Substitutions in a nanobody against a bacterial MazF family protein

The target was a bacterial protein annotated as a MazF family transcriptional regulator.

Target sequence: MAAFGRASVVLVEFPFSDLSKTKLRPAVVLAQANQQDWFLCQITSNAGIDDKAIEIKDTDFVTGSLRQKSFARPDKIFTGHEVLINRRVGILRDDATSKLIEVVVSILRQK

Starting nanobody: QVQLQESGGGLVQAGGSLRLSCTTSGLTDDIFYMSWFRQAPGEEREFVGAIQIRLGRTDYADSVKGRFTISRDNAKNTFYLQMNSLKTEDTAVYYCAARVPTADYSDYEQDYWGQGTQVTVSS

Structure prediction before any mutation:
């Protein structure tokens, strides 16, 4: 049983290709993929030119917060093993989580 | 605060082997990543290898792959760099570093560095 689930905002140990740049990065937990793997959506402090980025505001949290202005990136989803989830830093409201997931689903269904 | 101490450096002939140790103390429970770097005189610090603590994954710079191995001993809070088939080009000061999450900041992690240990490989 993980201390997190759908709507959790977590810090993930996200290794680069050569591990020389492994860092903690925030992500939103979208769904459980299997017993030990979770679908995650990247969070960034700098949306840059990403027109799909969704701002995560303090009012979007039921508990917790992120320490800086943050954006979920619905086109940057990945599967993470739960061992790499360092800790939970917050939980998003149901409406905020659903909005994010609808954008992810929309991206996946594009024709 | 995490403190790091390297040991095991010294003089060794080319083709020889040496094992470096990095002993950690302080608030070590949060360390999630350990790495080794080296710096030769007049050069920039160079990544040697790293271990991702929770999965035990290791990775190495191309120049040392197949010759160097990182391992750990949790009971002693100690990380090792086993160096085999040493070359004169491996002569450098070797540093260990530990990465931990941080709580009061603009970033999510912080690095702590050891003081370094000299390795000299003679021909």
């Amino acid at each position: 049983m993980a201390a997190f689930g759908r709507a959790s905002v977590v810090l993930v140990e996200f290794p680069f290709s050569d591990l020389s740049k492994t860092k903690l990065r925030p992500a939103v937990v979208l769904a459980q993929a299997n017993q030990q793997d979770w679908f995650l959506c990247q969070i960034t402090s700098n949306a840059g030119i990403d027109d799909k980025a969704i701002e995560i505001k303090d009012t979007d949290f039921v508990t917790g917060s992120l320490r800086q202005k943050s954006f979920a990136r619905p086109d940057k989803i990945f599967t993470g093993h739960e061992v790499l989830i360092n800790r939970r830093v917050g939980i998003l409201r149901d409406d905020a989580t659903s909005k994010l997931i609808e954008v992810v689903v929309s991206i996946l269904r594009q024709k | 605060q995490v403190q790091l101490q390297e040991s095991g450096g010294g003089l060794v002939q080319a083709g020889g082997s040496l094992r470096l140790s990095c002993t950690t103390s302080g608030l070590t429970d949060d360390i999630f990543y350990m790495s080794w770097f080296r710096q030769a005189p007049g050069e920039e610090r160079e990544f040697v290898g790293a271990i991702q603590i929770r999965l035990g994954r290791t990775d190495y710079a191309d120049s040392v792959k197949g010759r160097f191995t990182i391992s750990r001993d949790n009971a002693k809070n100690t990380f090792y760099l086993q160096m085999n088939s040493l070359k004169t080009e491996d002569t450098a000061v070797y540093y260990c570093a530990a990465r931990v999450p941080t709580a009061d900041y603009s970033d999510y992690e912080q690095d702590y560095w050891g003081q370094g240990t000299q390795v000299t490989v003679s021909s």

The site comprised a target loop from Pro15 to Thr22, strand residues including Leu11, Glu13, Lys23, Leu24 and Pro26, and patches around Arg67 and Val83. Numbering runs sequentially along each chain, without an antibody scheme. All structures and outcomes were computed, and none was confirmed by experiment. Each trial altered the nanobody and was compared with the template, the best design up to then.

Trial 1 combined Y33G in CDR1 with D59E in CDR2 and gave a predicted loss. Tyr33 had hydrogen-bonded to the backbone of target Leu19 and lain against Leu19 and Thr22, while Asp59 also touched Leu19. The variant could not be placed reliably. Removing a ring or lengthening the acid may have spoiled the fit around this loop.

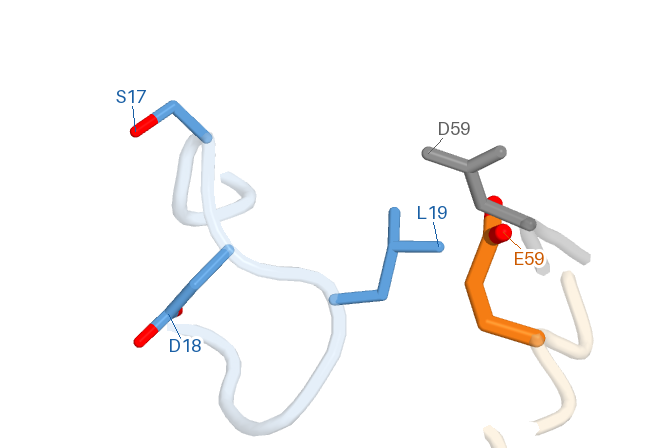
D59E near target Ser17, Asp18 and Leu19, with the old side chain gray, the new one orange and target residues blue. In every panel, a dashed line is a polar contact in that particular model; the description keeps to bonds found in a majority of the models.

Trial 2 made A103Y and D107S in CDR3, for a predicted gain. Ala103 had only grazed target Arg67, whereas Tyr103 lay against Arg67 and Val89 and hydrogen-bonded to Arg67 through its own backbone. Neither residue at 107 kept a stable contact. The added aromatic surface plausibly helped, though the substitutions were not separated. Both entered the template.

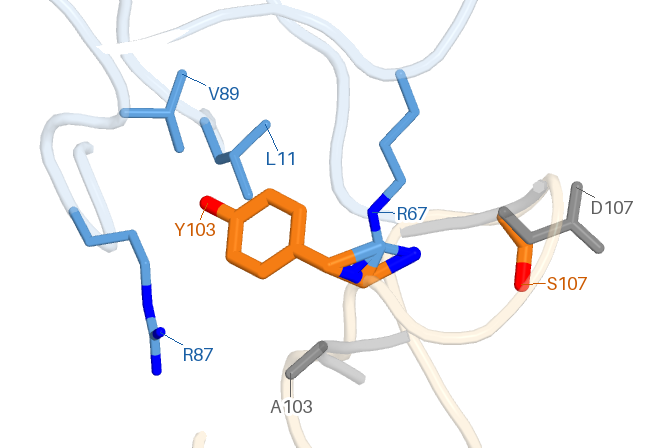
A103Y and D107S with target Leu11, Arg67, Arg87 and Val89.

In trial 3, Q52R in CDR2 and E109D in CDR3 produced a large predicted loss. Gln52 had hydrogen-bonded to target Glu13 and touched Leu19. Glu109 had rested against target Lys23 and hydrogen-bonded to the Leu24 backbone. Lengthening one side chain and shortening the other left no trustworthy binding mode to examine.

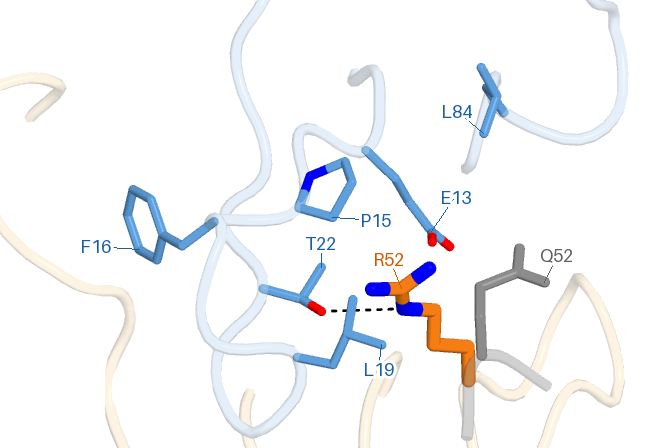
Q52R with target Glu13, Pro15, Phe16 and Leu19.

Trial 4 paired T102Q and Y108H in CDR3, and the predicted loss was large. Thr102 had made no lasting contact, but Tyr108 had covered target Leu11, Leu24 and Pro26. The variant's placement was uncertain. A smaller, more polar histidine may suit that nonpolar patch poorly.

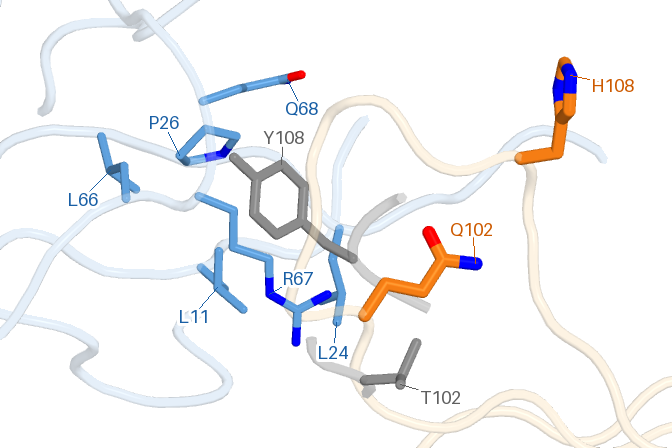
Y108H and T102Q, overlaid on the template's pose, with target Leu11, Leu24, Pro26 and Arg67.

Trial 5, S106H with Y108F in CDR3, led to a large predicted loss. Ser106 had only brushed target Gln68, and phenylalanine retained the ring that had covered the Leu24 patch, yet no reliable complex emerged. The missing hydroxyl or the bulkier residue at 106 could have been responsible, and the contacts did not settle which.

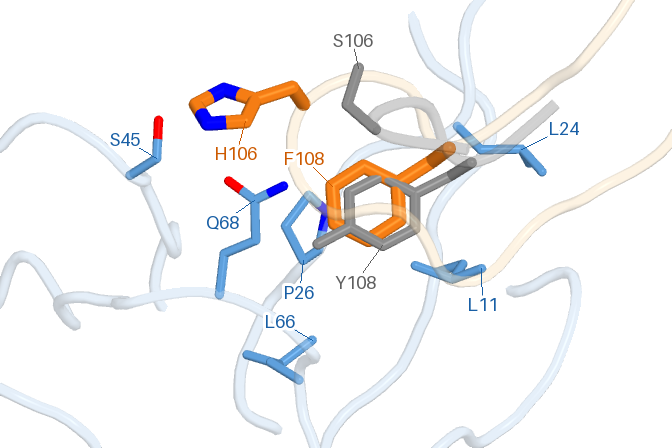
Y108F and S106H with target Leu11, Leu24, Pro26 and Gln68.

With R57I in CDR2 and Y103D in CDR3, trial 6 showed a large predicted loss. Arg57 had lain against target Phe16 and hydrogen-bonded to its backbone, which an isoleucine side chain cannot do. Aspartate lacked the broad surface Tyr103 had offered target Arg67 and Val89. Either change might explain why the variant found no convincing position.

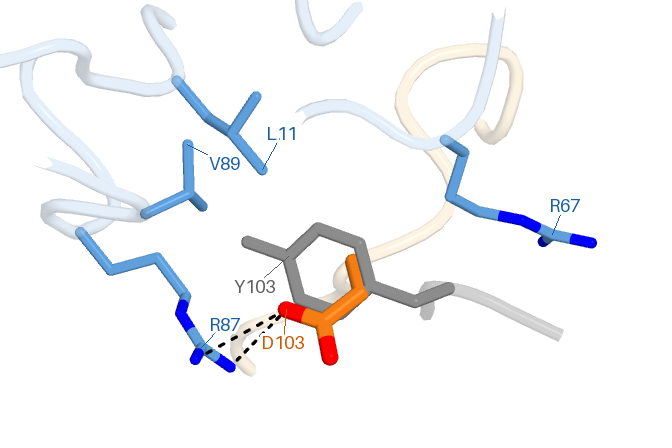
Y103D with target Arg67, Arg87 and Val89.

Trial 7 tested E109D alone, at a large predicted loss. Glu109 had met target Lys23 and the Leu24 backbone, and the variant could not be placed dependably. Aspartate kept the charge with less reach, which this template apparently did not accommodate.

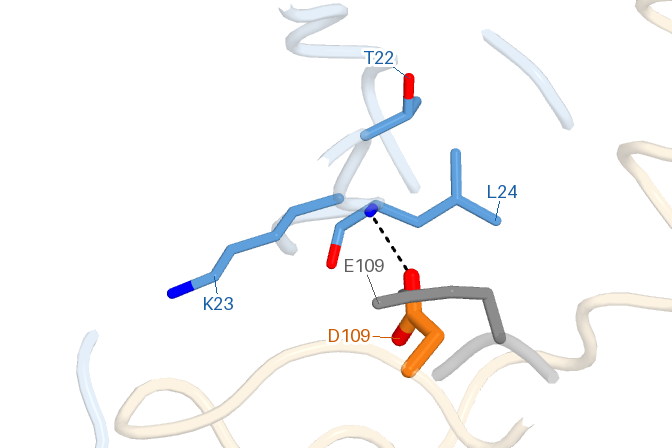
E109D beside target Thr22, Lys23 and Leu24.

Trial 8 introduced Y33L in CDR1 and yielded a predicted gain. Leucine gave up the tyrosine's hydrogen bond to the backbone of target Leu19 but stayed against that residue, which nanobody Ala50 now touched as well. A compact hydrophobic side chain probably let Leu19 nestle more closely. Leu33 was carried forward.

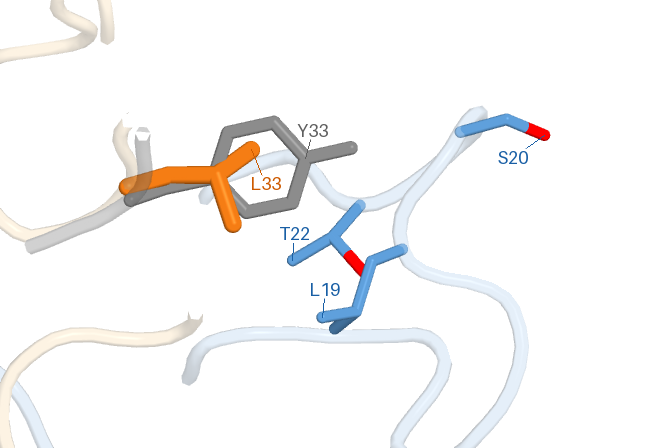
Y33L with target Leu19, Ser20 and Thr22.

The CDR2 substitution L55K in trial 9 gave a predicted loss. Leu55 had rested against target Val83 and Leu84. Lysine instead formed a salt bridge with target Glu13 and a hydrogen bond to the Val83 backbone, while nanobody Arg57 gained contact with target Phe16. These additions apparently did not repay the lost hydrophobic packing.

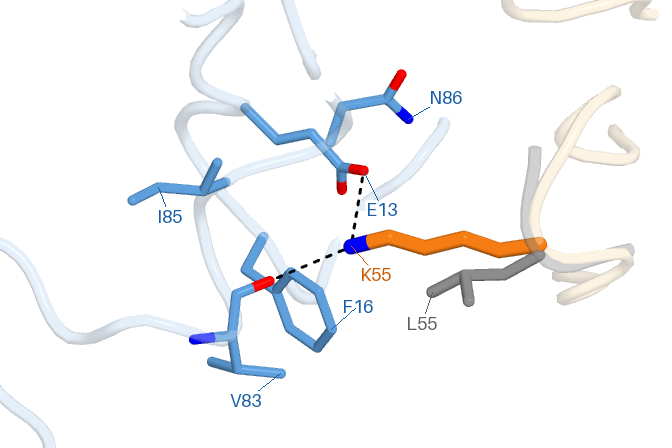
L55K with target Glu13, Phe16 and Val83, the template overlaid on the variant's pose.

Trial 10 joined Y103G and E109D in CDR3, and a large predicted loss followed. Glycine removed the ring that had lain along target Arg67 and probably loosened the loop, while aspartate shortened the side chain facing target Lys23 and Leu24. No credible complex was obtained, and the two effects could not be separated.

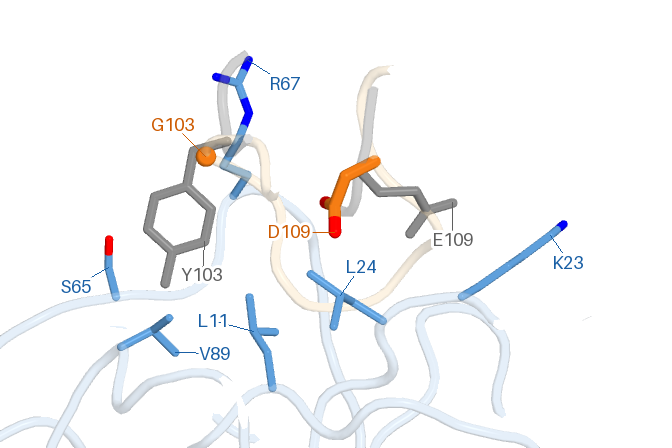
Y103G and E109D, overlaid on the template's pose, with target Lys23, Leu24 and Arg67.

In trial 11, F32T in CDR1 caused a large predicted loss. Phe32 had spanned target Glu13 and Leu24, and without it the nanobody had no well-defined placement. Threonine was probably too small and polar to cover the same surface.

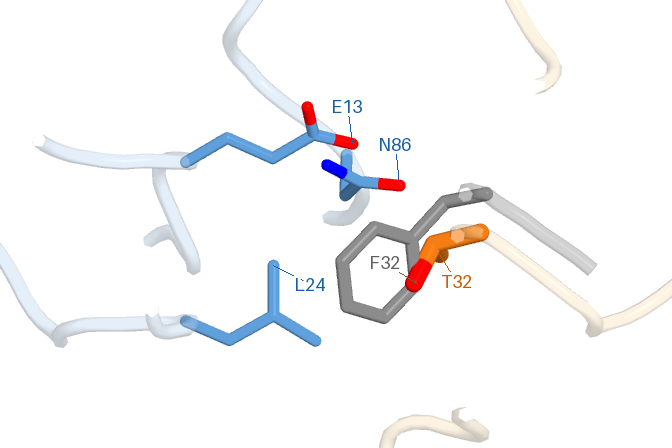
F32T with target Glu13, Leu24 and Asn86.

Trial 12 combined R57G in CDR2 with E109F in CDR3, for a large predicted loss. Arg57 had only skimmed target Phe16 and Leu19 in this template. Phenylalanine at 109 replaced the acid beside target Lys23 with a bulky, uncharged ring, perhaps the greater disturbance, but the modelled complex was too uncertain to tell.

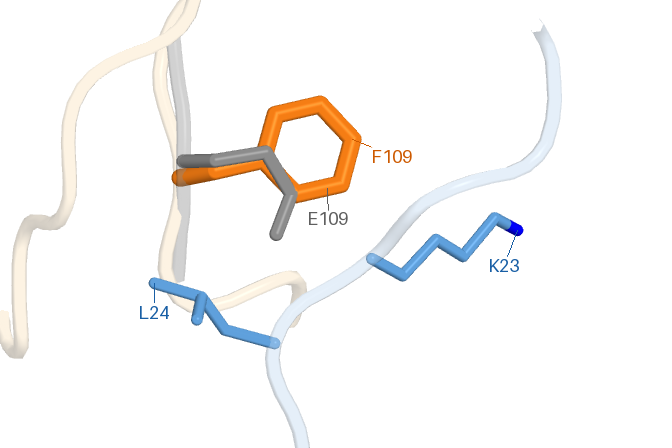
E109F beside target Lys23 and Leu24.

Trial 13 applied Q52R and E109D to the current template and gave a predicted gain. Where Gln52 had hydrogen-bonded to target Glu13, Arg52 formed a salt bridge. It also hydrogen-bonded to the backbone of target Pro15 and Phe16 and lay against Phe16, Leu19 and Leu84. Asp109 kept the bond to the Leu24 backbone and added a salt bridge with target Lys23. Both were retained, though neither could be credited alone. The same pair had fared badly in trial 3, whose template differed only in having Tyr33. The smaller Leu33 may have made room for the arginine near Leu19.

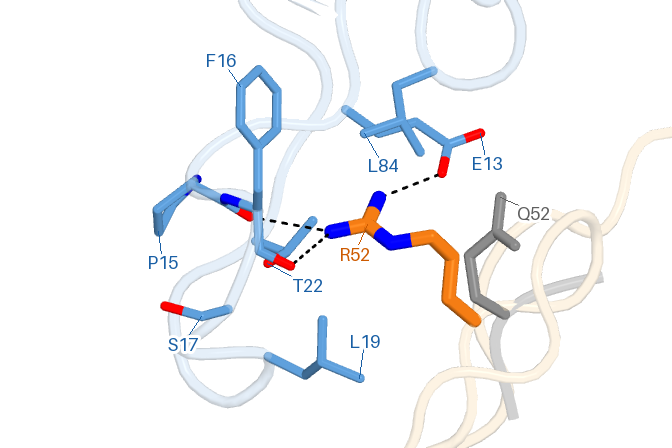
Q52R with target Glu13, Pro15, Phe16, Leu19 and Leu84.

Trial 14, R54H in CDR2 with R99S in CDR3, brought a large predicted loss. Arg54 had touched target Val83 and hydrogen-bonded to its backbone, and Arg99 had bonded to the backbone of target Thr22. The variant had no dependable orientation, possibly because the shorter replacements could not reach those partners.

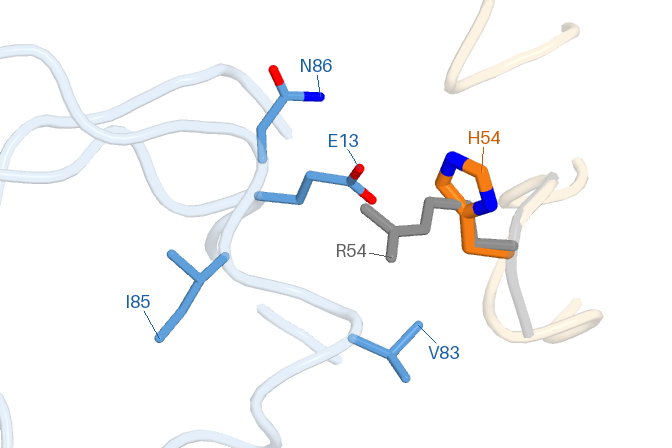
R54H, overlaid on the template's pose, with target Glu13, Val83, Ile85 and Asn86.

For S107A in CDR3, trial 15 returned a large predicted loss. Neither serine nor alanine engaged the target consistently, but the salt bridge from nanobody Asp109 to target Lys23 disappeared. The serine hydroxyl may have supported the shape of CDR3, although the contacts did not establish this.

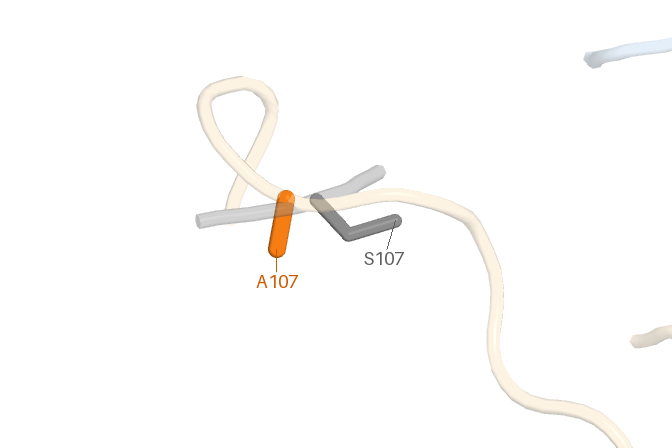
S107A, the template overlaid on the variant's pose, with no target residue close enough to draw.

Trial 16 made L55I in CDR2 and S106D in CDR3, and the result was a large predicted loss. Ile55 kept contact with target Val83 but lost Leu84, as lysine had. Ser106 had lacked a regular partner, and Asp106 only grazed target Ser45, while nanobody Tyr105 gained contact with target Gln68. Isoleucine's different branching may have fitted poorly, but the added charge could also have contributed.

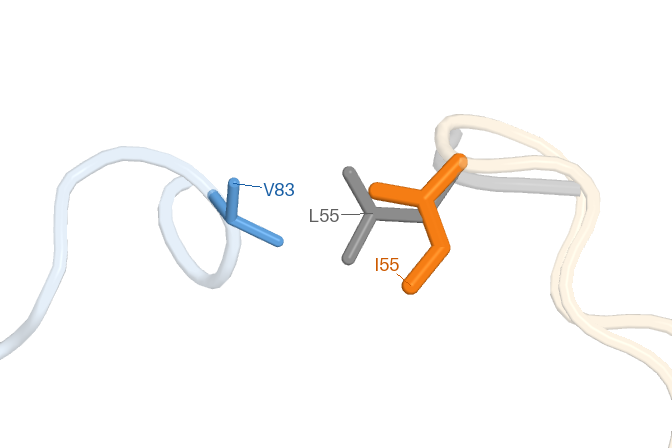
L55I beside target Val83, the template overlaid on the variant's pose.

The best design overall came from trial 13 and carried Y33L, Q52R, A103Y, D107S and E109D. It showed a large predicted gain over the start, with moderate confidence in the modelled interface. In it, nanobody Tyr103 hydrogen-bonded to target Arg87, which also formed a salt bridge with nanobody Asp30.

Final nanobody: QVQLQESGGGLVQAGGSLRLSCTTSGLTDDIFLMSWFRQAPGEEREFVGAIRIRLGRTDYADSVKGRFTISRDNAKNTFYLQMNSLKTEDTAVYYCAARVPTYDYSSYDQDYWGQGTQVTVSS

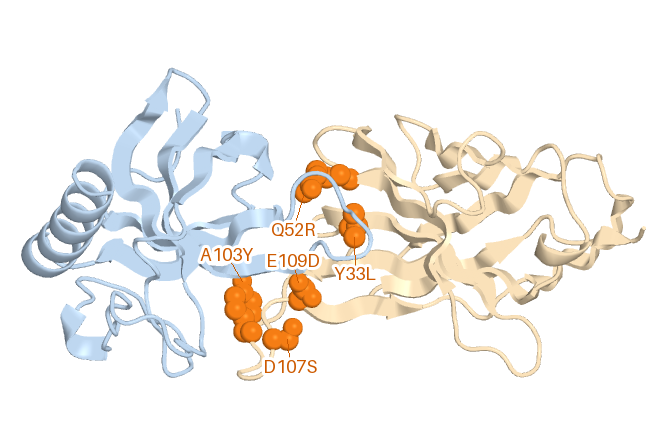
The final complex, target pale blue and nanobody pale orange, with side chains that differ from the start as orange spheres.

The predictions favored a binder that covered the target's hydrophobic patches: Phe32 over target Leu24, a compact Leu33 against target Leu19, Leu55 across target Val83 and Leu84, and Tyr108 over target Leu11, Leu24 and Pro26. They favored Arg52 and Asp109 opposite target Glu13 and Lys23, a pairing that helped only with Leu33 present. Ser107 was preferred to alanine despite lacking direct contact. Evidence for the ring of Tyr103, for Tyr108, and for long hydrogen-bond donors at 54 and 99 was weaker, coming only from paired substitutions. The changes to avoid were shrinking Phe32, trading the packing at 55 for charge, removing the hydroxyl at 107, and shortening the acid at 109 by itself while Tyr33 remained.